Researcher: What is the target?

Modeller: It is the flagellar assembly factor FliW from Myxococcota, or possibly one domain of it. The site is a stretch of strands and neighbouring loops, with aromatic, aliphatic and polar side chains. The structures and binding changes here are all computed, not observed in experiments.

Researcher: The binder is an 84-residue minibinder.

Target sequence: MTMPLGIPGFVQAQEFFLLDHRPGSMFRWLQCVNLPELAFVVVDPLTAIPDYPVDLVRRSVNFLDLDPDEDMIVLAICTVPPAPEPPTLNLLAPIGIGLTSRRGAQVVLHETGFGPREEFLPPRP

Starting binder: MSIFEFFLLHAKDPAEAFLEFFKRLTPEQKEVIIKGVIAAAKKASGAEAKKLKEFAKAILEYLKKNSPELYEKYKSELEAVVAR

Predicted starting complex, target first:
């Protein structure tokens, strides 16, 4: 998949694989292709927030010119610190990815009240 | 961060857990992960470098048996990581 704008702080990180951490895990990896030492843990934000505003994410990535009928996935970057600190999700700036075009972007959801370090209590990774 | 840092921090047996993950990858994905181990090893020191040697050794043994083309392509660089 391609992220034409990169990720904030890593504008050169534009090509990624989405990899499963292991079968059945909620955790996945955005593994950078062109910076192979770089990867992000990602989670579907609906896992933590069932009413997460995925329609707003869709509208926020309209500049990618996704097809109107194209399915999209939404991912939130997850930080998993050493125990005992809980993992956190960046719910302020999710990533939207068109499944057919394979184009995606990280976008900021202004005025939603979500923060960049929202704690959640997942099953162990 | 890197996938390797995650396994080091959170896995009971980091090399074993990493290899289970690695085995499920496509050849193209495996190649990117191999490059990632090599790049991470250049930056690592101390305990992290020691654990990355274990990852590199596990990869070498797996590739020798299962992926001759990737083995021949990367064996010199992976051996350099192991030898540090």
């Amino acid at each position: 998949m391609t992220m034409p704008l990169g990720i904030p702080g890593f504008v050169q990180a534009q090509e990624f694989f989405l990899l499963d951490h292991r079968p059945g895990s909620m955790f996945r990896w955005l593994q950078c292709v062109n910076l192979p030492e770089l990867a992000f843990v990602v989670v579907d934000p609906l896992t933590a927030i069932p009413d997460y505003p995925v329609d707003l994410v869709r509208r926020s990535v309209n500049f990618l010119d996704l097809d109107p009928d194209e399915d999209m996935i939404v991912l939130a970057i997850c930080t998993v610190p050493p125990a005992p600190e809980p993992p956190t999700l960046n719910l302020l700036a999710p990533i939207g990815i068109g499944l057919t075009s394979r184009r995606g972007a990280q976008v900021v959801l202004h005025e939603t009240g979500f923060g960049p370090r929202e704690e959640f209590l997942p099953p162990r990774p | 961060m890197s996938i390797f840092e995650f396994f080091l921090l959170h896995a009971k047996d980091p090399a074993e857990a990493f290899l289970e993950f690695f085995k499920r990858l496509t050849p193209e994905q495996k190649e990117v992960i191999i490059k990632g181990v090599i790049a991470a090893a250049k930056k690592a020191s101390g305990a992290e470098a020691k654990k990355l040697k274990e990852f590199a050794k596990a990869i070498l043994e797996y590739l020798k048996k299962n992926s001759p083309e990737l083995y021949e392509k990367y064996k010199s660089e992976l051996e350099a990581v192991v030898a540090r």

How do they meet?

Modeller: In the model, the binder's first helix lies against target H21, W29 and V80, its second against L19 and H21, and its third along F17, Q31, P36 and E37. Binder M1 forms a backbone hydrogen bond with target A39.

Researcher: Judge Q29E+A40V in the binder: does binding drop?

Modeller: No, it is predicted to climb. Binder E29 lies against target F17 and L19, as the glutamine did, while V40 reaches target E37, where alanine had no lasting contact. The extra packing may help, though the two effects cannot be separated. Both carry forward into the baseline, the best design so far.

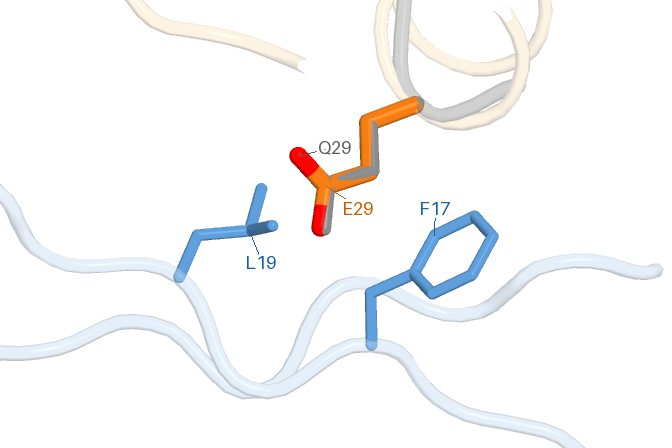
Q29E beside target F17 and L19, with the old side chain gray, the new one orange and target residues blue. Each close-up shows one of several predicted models, with close polar atoms joined by dashes; the text counts only contacts that most of the models share.

Researcher: True or false: with F6L+E29P, the binder no longer binds as well as the baseline.

Modeller: True, it is predicted to bind less well. Binder F6 spans target H21, W29, V41, V80 and P125, and the smaller leucine misses V41 and P125. P29 keeps its neighbours, but proline may strain the helix. The baseline stays.

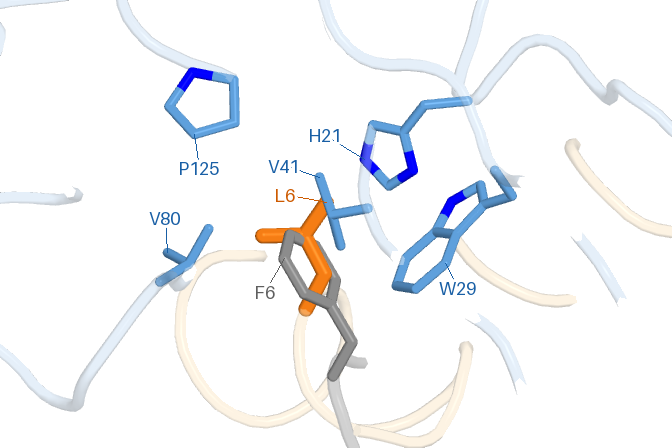
F6L with target H21, W29, V41, V80 and P125.

Researcher: Suppose we introduce E28M+K43R. What happens to binding?

Modeller: Predicted binding decreases, so neither is kept. Binder residue 28 still rests on target F17, and 43 still only grazes target E37. The contacts don't explain the loss.

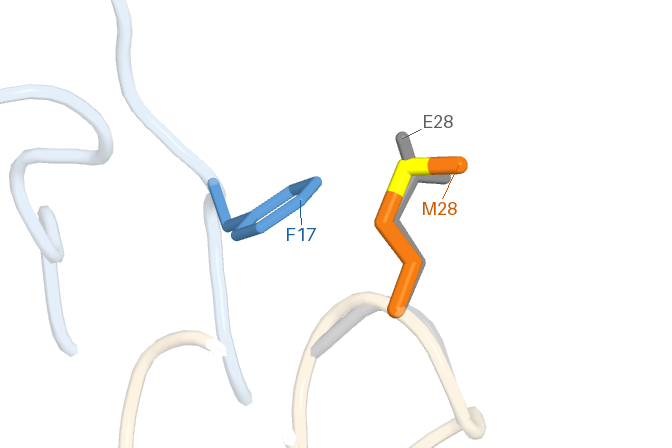
E28M beside target F17.

Researcher: Judge F7L+H10F: does binding drop?

Modeller: Yes, sharply in the prediction, and the baseline stands. Binder H10 hydrogen-bonds to the backbone of target V80, which phenylalanine's side chain cannot do. F10 moves to target F27, P122 and P125, while residue 7 trades target H21 for W29. Binder M1 also loses its backbone bond, suggesting that the first helix has shifted.

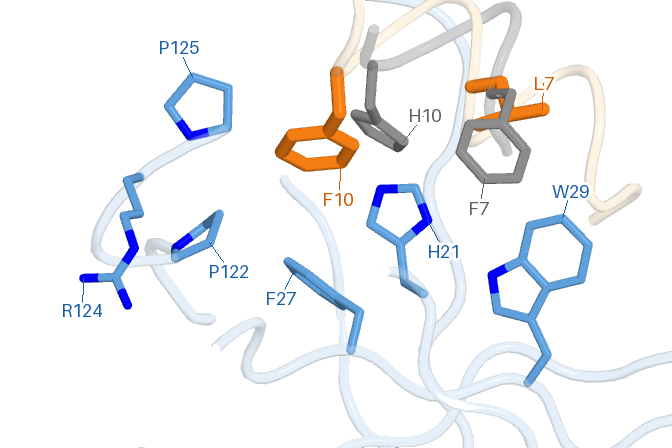
F7L+H10F, with the old binder laid onto the new pose, near target H21, F27, W29, P122 and P125.

Researcher: True or false: S2Y+I3Y binds less well than the baseline.

Modeller: False, predicted binding is about the same. Binder Y2 makes fuller contact with target E37, and Y3 keeps target W29 and A39 while hydrogen-bonding to Q31. Losing the M1 backbone bond may offset those gains. Neither tyrosine carries forward.

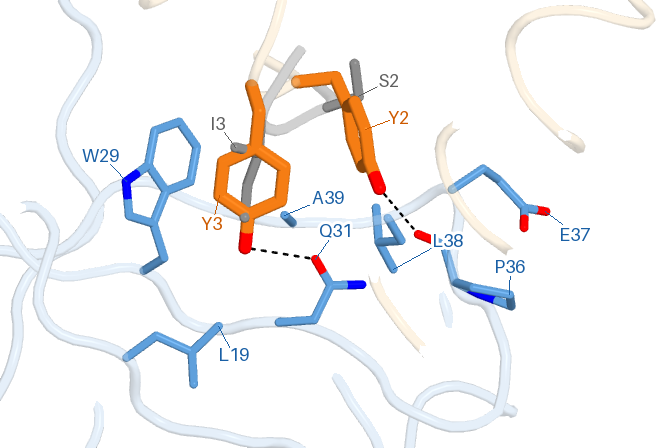
S2Y+I3Y with target W29, Q31, E37 and A39.

Researcher: What happens with E29R+K35P?

Modeller: Predicted binding decreases steeply, so both are dropped. Binder R29 still meets target F17 and L19, despite the reversed charge. P35 only brushes target P36, where lysine made full contact, and binder V32 loses target Q31 and P36. A proline distorting the third helix could account for this, though the arginine may contribute.

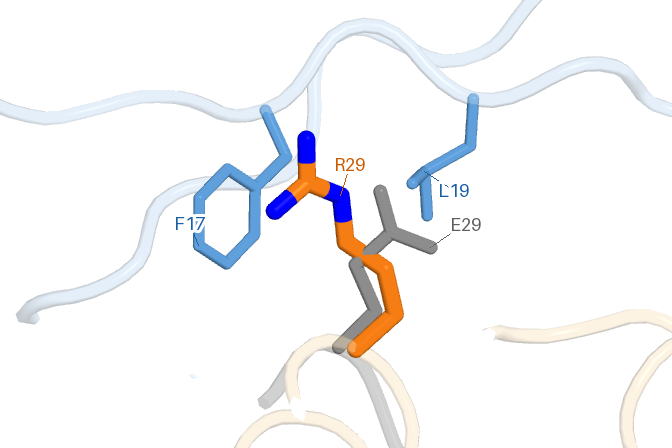
E29R beside target F17 and L19.

Researcher: Does binding drop with I3L+F6H?

Modeller: Yes, it is expected to drop, and the baseline stays. Binder L3 keeps target W29 but loses A39. H6 holds only target W29 and V80, giving up H21, V41 and P125. A smaller, more polar ring probably covers this largely hydrophobic patch less well.

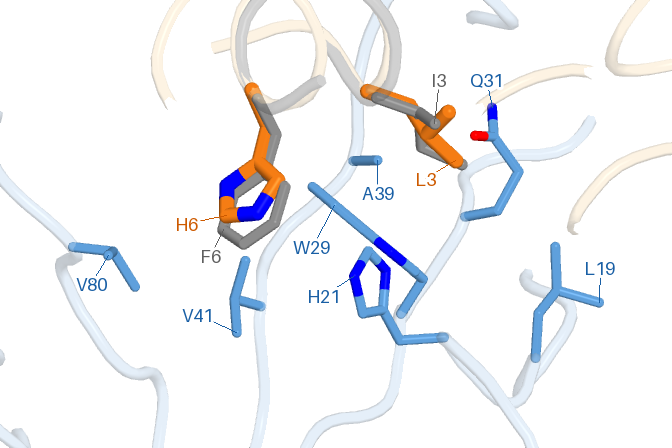
I3L+F6H with target H21, W29, A39, V41 and V80.

Researcher: True or false: L25R+E29D binds less well than the baseline.

Modeller: True, far less well in the model, so neither is kept. Binder R25 swaps contact with target L19 for a salt bridge to D20, and the shorter D29 no longer reaches target F17. Binder V32 and I33 lose contacts too. The salt bridge apparently cannot repay the looser fit of the third helix.

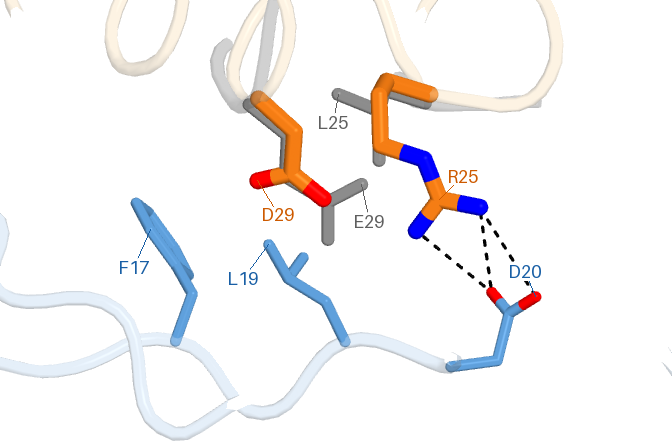
L25R+E29D with target F17, L19 and D20.

Researcher: Suppose we introduce E31D+A39I. What happens?

Modeller: Predicted binding increases, and both join the baseline. Binder residue 31 has no lasting target contact in either form. At binder position 39, alanine hardly reached target E37, whereas isoleucine lies against both P36 and E37. Covering the proline ring and the glutamate's carbon stem is a plausible benefit, though it is not isolated from E31D.

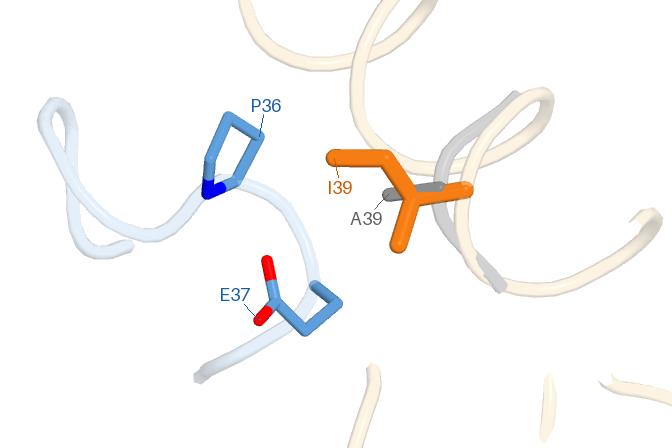
A39I beside target P36 and E37.

Researcher: Judge I3L+E28V: does binding drop?

Modeller: Yes, the prediction is weaker, and the baseline stays. Binder L3 again loses target A39, and the M1 backbone bond goes too. V28 still touches target F17, although valine is less suited to helices than glutamate. Both variants with L3 fall back, hinting that side-chain shape matters there, but each has another substitution.

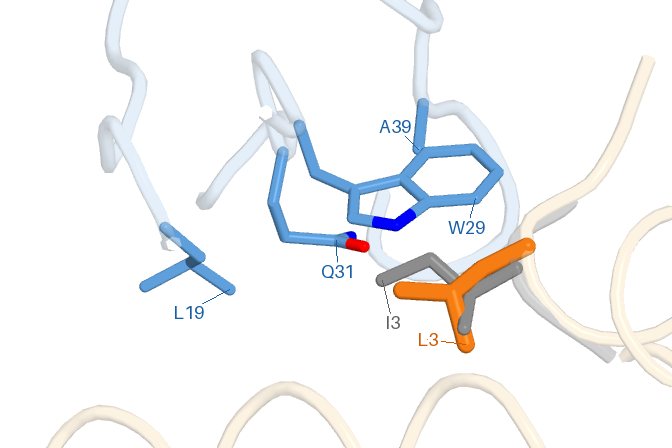
I3L with target L19, W29, Q31 and A39.

Researcher: True or false: F6Y+R24K binds less well than the baseline.

Modeller: True, predicted binding is lower, so both are discarded. Binder Y6 keeps the phenylalanine's contacts. K24, however, loses arginine's hydrogen bond to the target H21 backbone and its contact with R22, and merely skims P23. Binder F7 and F21 also leave target H21. Arginine's broad, hydrogen-bonding tip may hold this loop in a way lysine cannot.

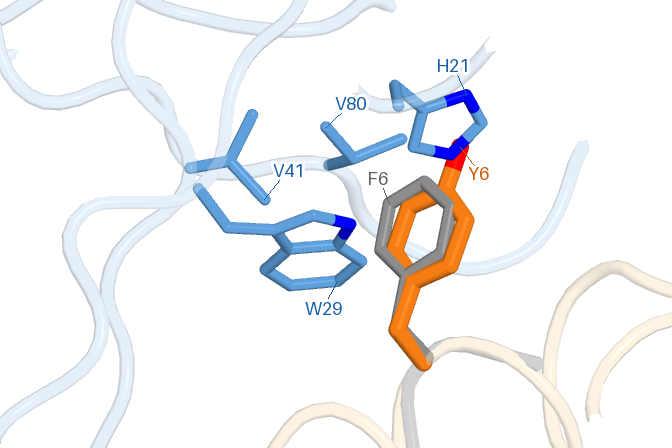
F6Y with target H21, W29, V41 and V80.

Researcher: What happens with F21M+E28D+E29L?

Modeller: Predicted binding decreases greatly, leaving the baseline in place. Binder M21 keeps target L19 but loses H21, which the flat phenyl ring touched. The shorter D28 scarcely reaches target F17, while L29 retains F17 and L19. Binder I3, R24 and L25 also shed contacts, so the damage looks widespread.

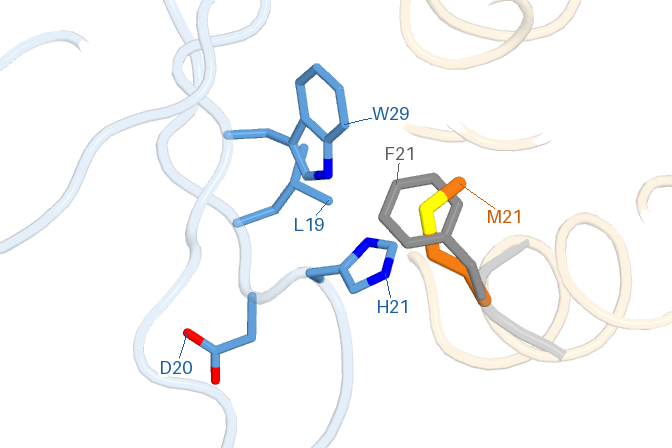
F21M with target L19, D20, H21 and W29.

Researcher: Does binding drop with H10F+I39Y?

Modeller: Yes, heavily in the prediction, and neither is kept. Binder F10 stays against target V80 but lacks the hydrogen bond, and binder Y39 touches target E37 but not P36. The M1 backbone bond is lost as well. Both variants with F10 fare badly, which suggests that the histidine is an anchor.

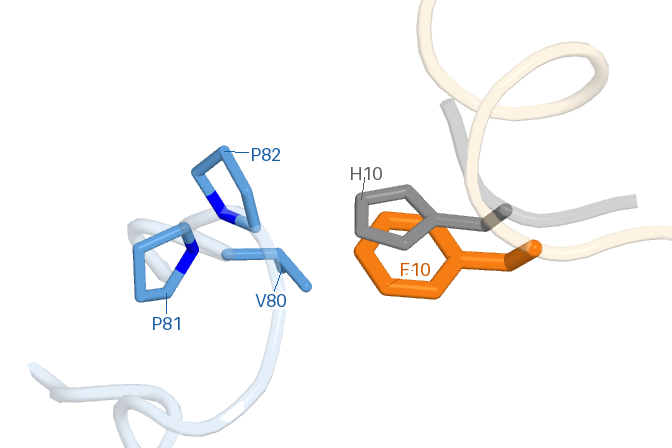
H10F with target V80, P81 and P82.

Researcher: True or false: S2T+L9A+L25E binds less well than the baseline.

Modeller: True, it is modelled as weaker, so the baseline stays. Binder residue 2 remains at the fringe, A9 gives up a faint contact with target P82, and E25 only grazes target L19 and D20, where leucine sat against L19. Binder F21 loses target H21, and I33 loses Q31. The cost cannot be assigned to one substitution.

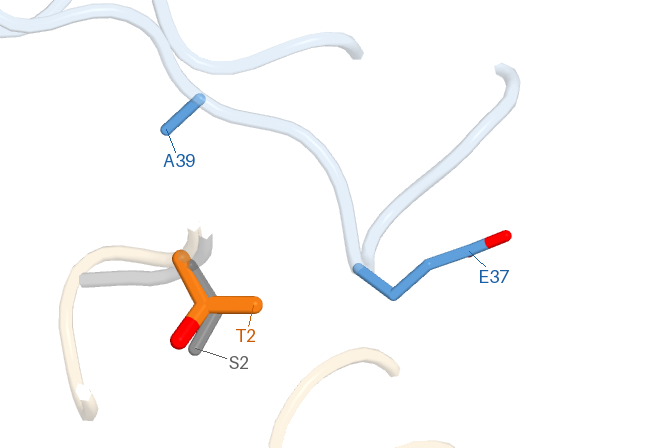
S2T beside target E37 and A39.

Researcher: Suppose we introduce F4P+L8I+E48K. What happens?

Modeller: Predicted binding increases, and all three enter the baseline. None of these binder positions makes lasting contact with the target, before or after. Yet binder S2 now rests on target E37, and I3 gains Q31. Proline is often tolerated in a helix's first turn, and the changes may subtly reposition this end of the binder, but that is an inference.

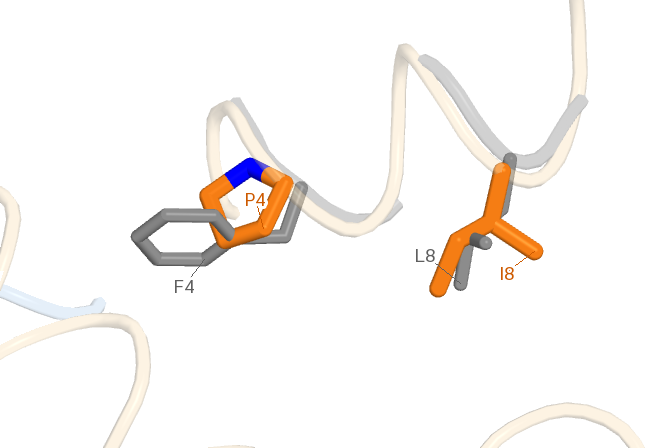
F4P+L8I, with no target residue close enough to be drawn.

Researcher: Judge F21N+V40K: does binding drop?

Modeller: Yes, the prediction is far worse, and the model cannot place this binder reliably, so its new contacts are unknown. Binder F21 lay against target L19 and H21, and V40 against E37. A small polar asparagine could undermine the interface or the binder's own fold, and the lysine may contribute. Both are dropped.

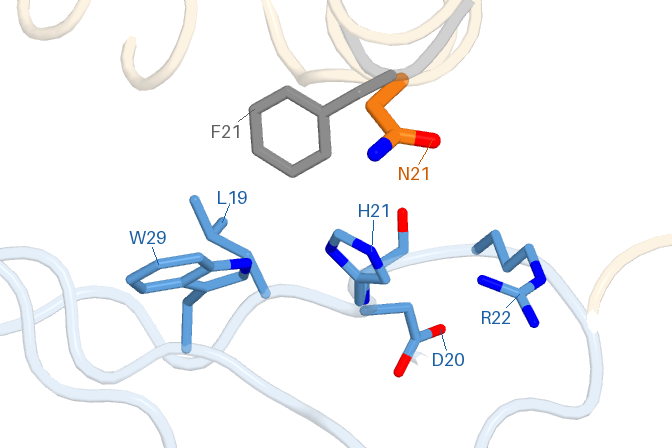
F21N laid onto the earlier design's pose, with target L19, D20, H21, R22 and W29.

Researcher: True or false: L25E+I39V binds less well than the baseline.

Modeller: False, predicted binding holds about level, and the baseline stays. Binder E25 again has only slight contact with target L19 and D20, and V39 keeps target E37 but loses P36. Those lost contacts seem dispensable here, so L25E may not explain the decline with S2T+L9A+L25E.

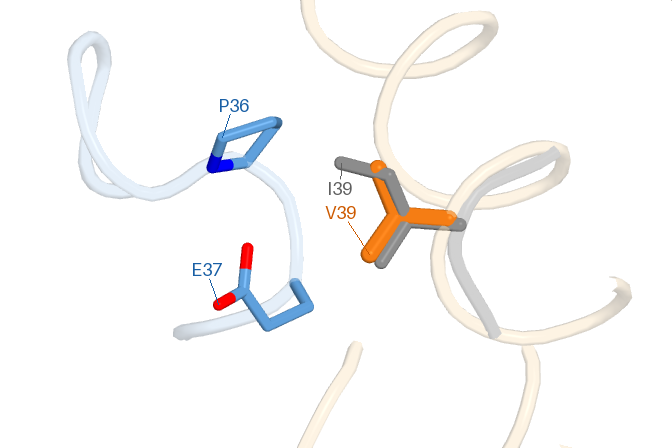
I39V beside target P36 and E37.

Researcher: Which design is best overall?

Modeller: The one carrying F4P+L8I+Q29E+E31D+A39I+A40V+E48K. Its predicted binding is far better than the start's, and its interface is modelled with confidence.

Final binder: MSIPEFFILHAKDPAEAFLEFFKRLTPEEKDVIIKGVIIVAKKASGAKAKKLKEFAKAILEYLKKNSPELYEKYKSELEAVVAR

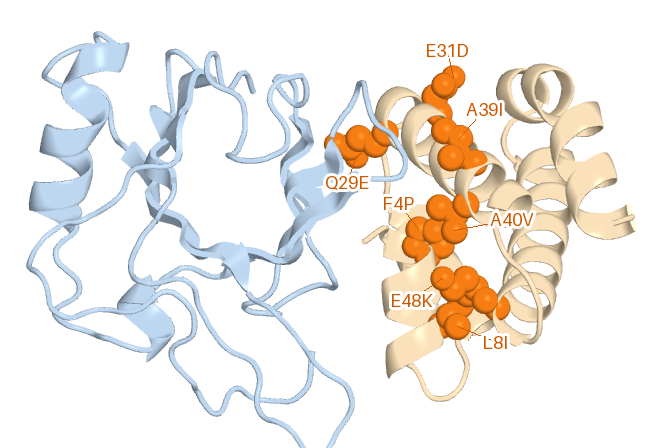
The final complex, with the target pale blue, the binder pale orange and side chains that differ from the start as orange spheres.

Researcher: What does this target want from a binder?

Modeller: Substitutions came in groups, so each preference is an inference. The predictions favor phenylalanine at binder position 6, across the target patch of W29, V41 and V80, and at 21, against target L19 and H21. They favor binder H10 and R24 for hydrogen bonds to the target backbone at V80 and H21. Binder position 3 suits a side chain that reaches both target W29 and A39, as isoleucine and tyrosine do.

Along the binder's third helix, they favor E29 against target F17 and L19, with V32 and I33 left in place, and branched aliphatic side chains at 39 and 40 beside target E37. They disfavor prolines within that helix, aspartate at binder 28 or 29, smaller or more polar replacements for F6 and F21, and giving up the hydrogen bonds of H10 and R24.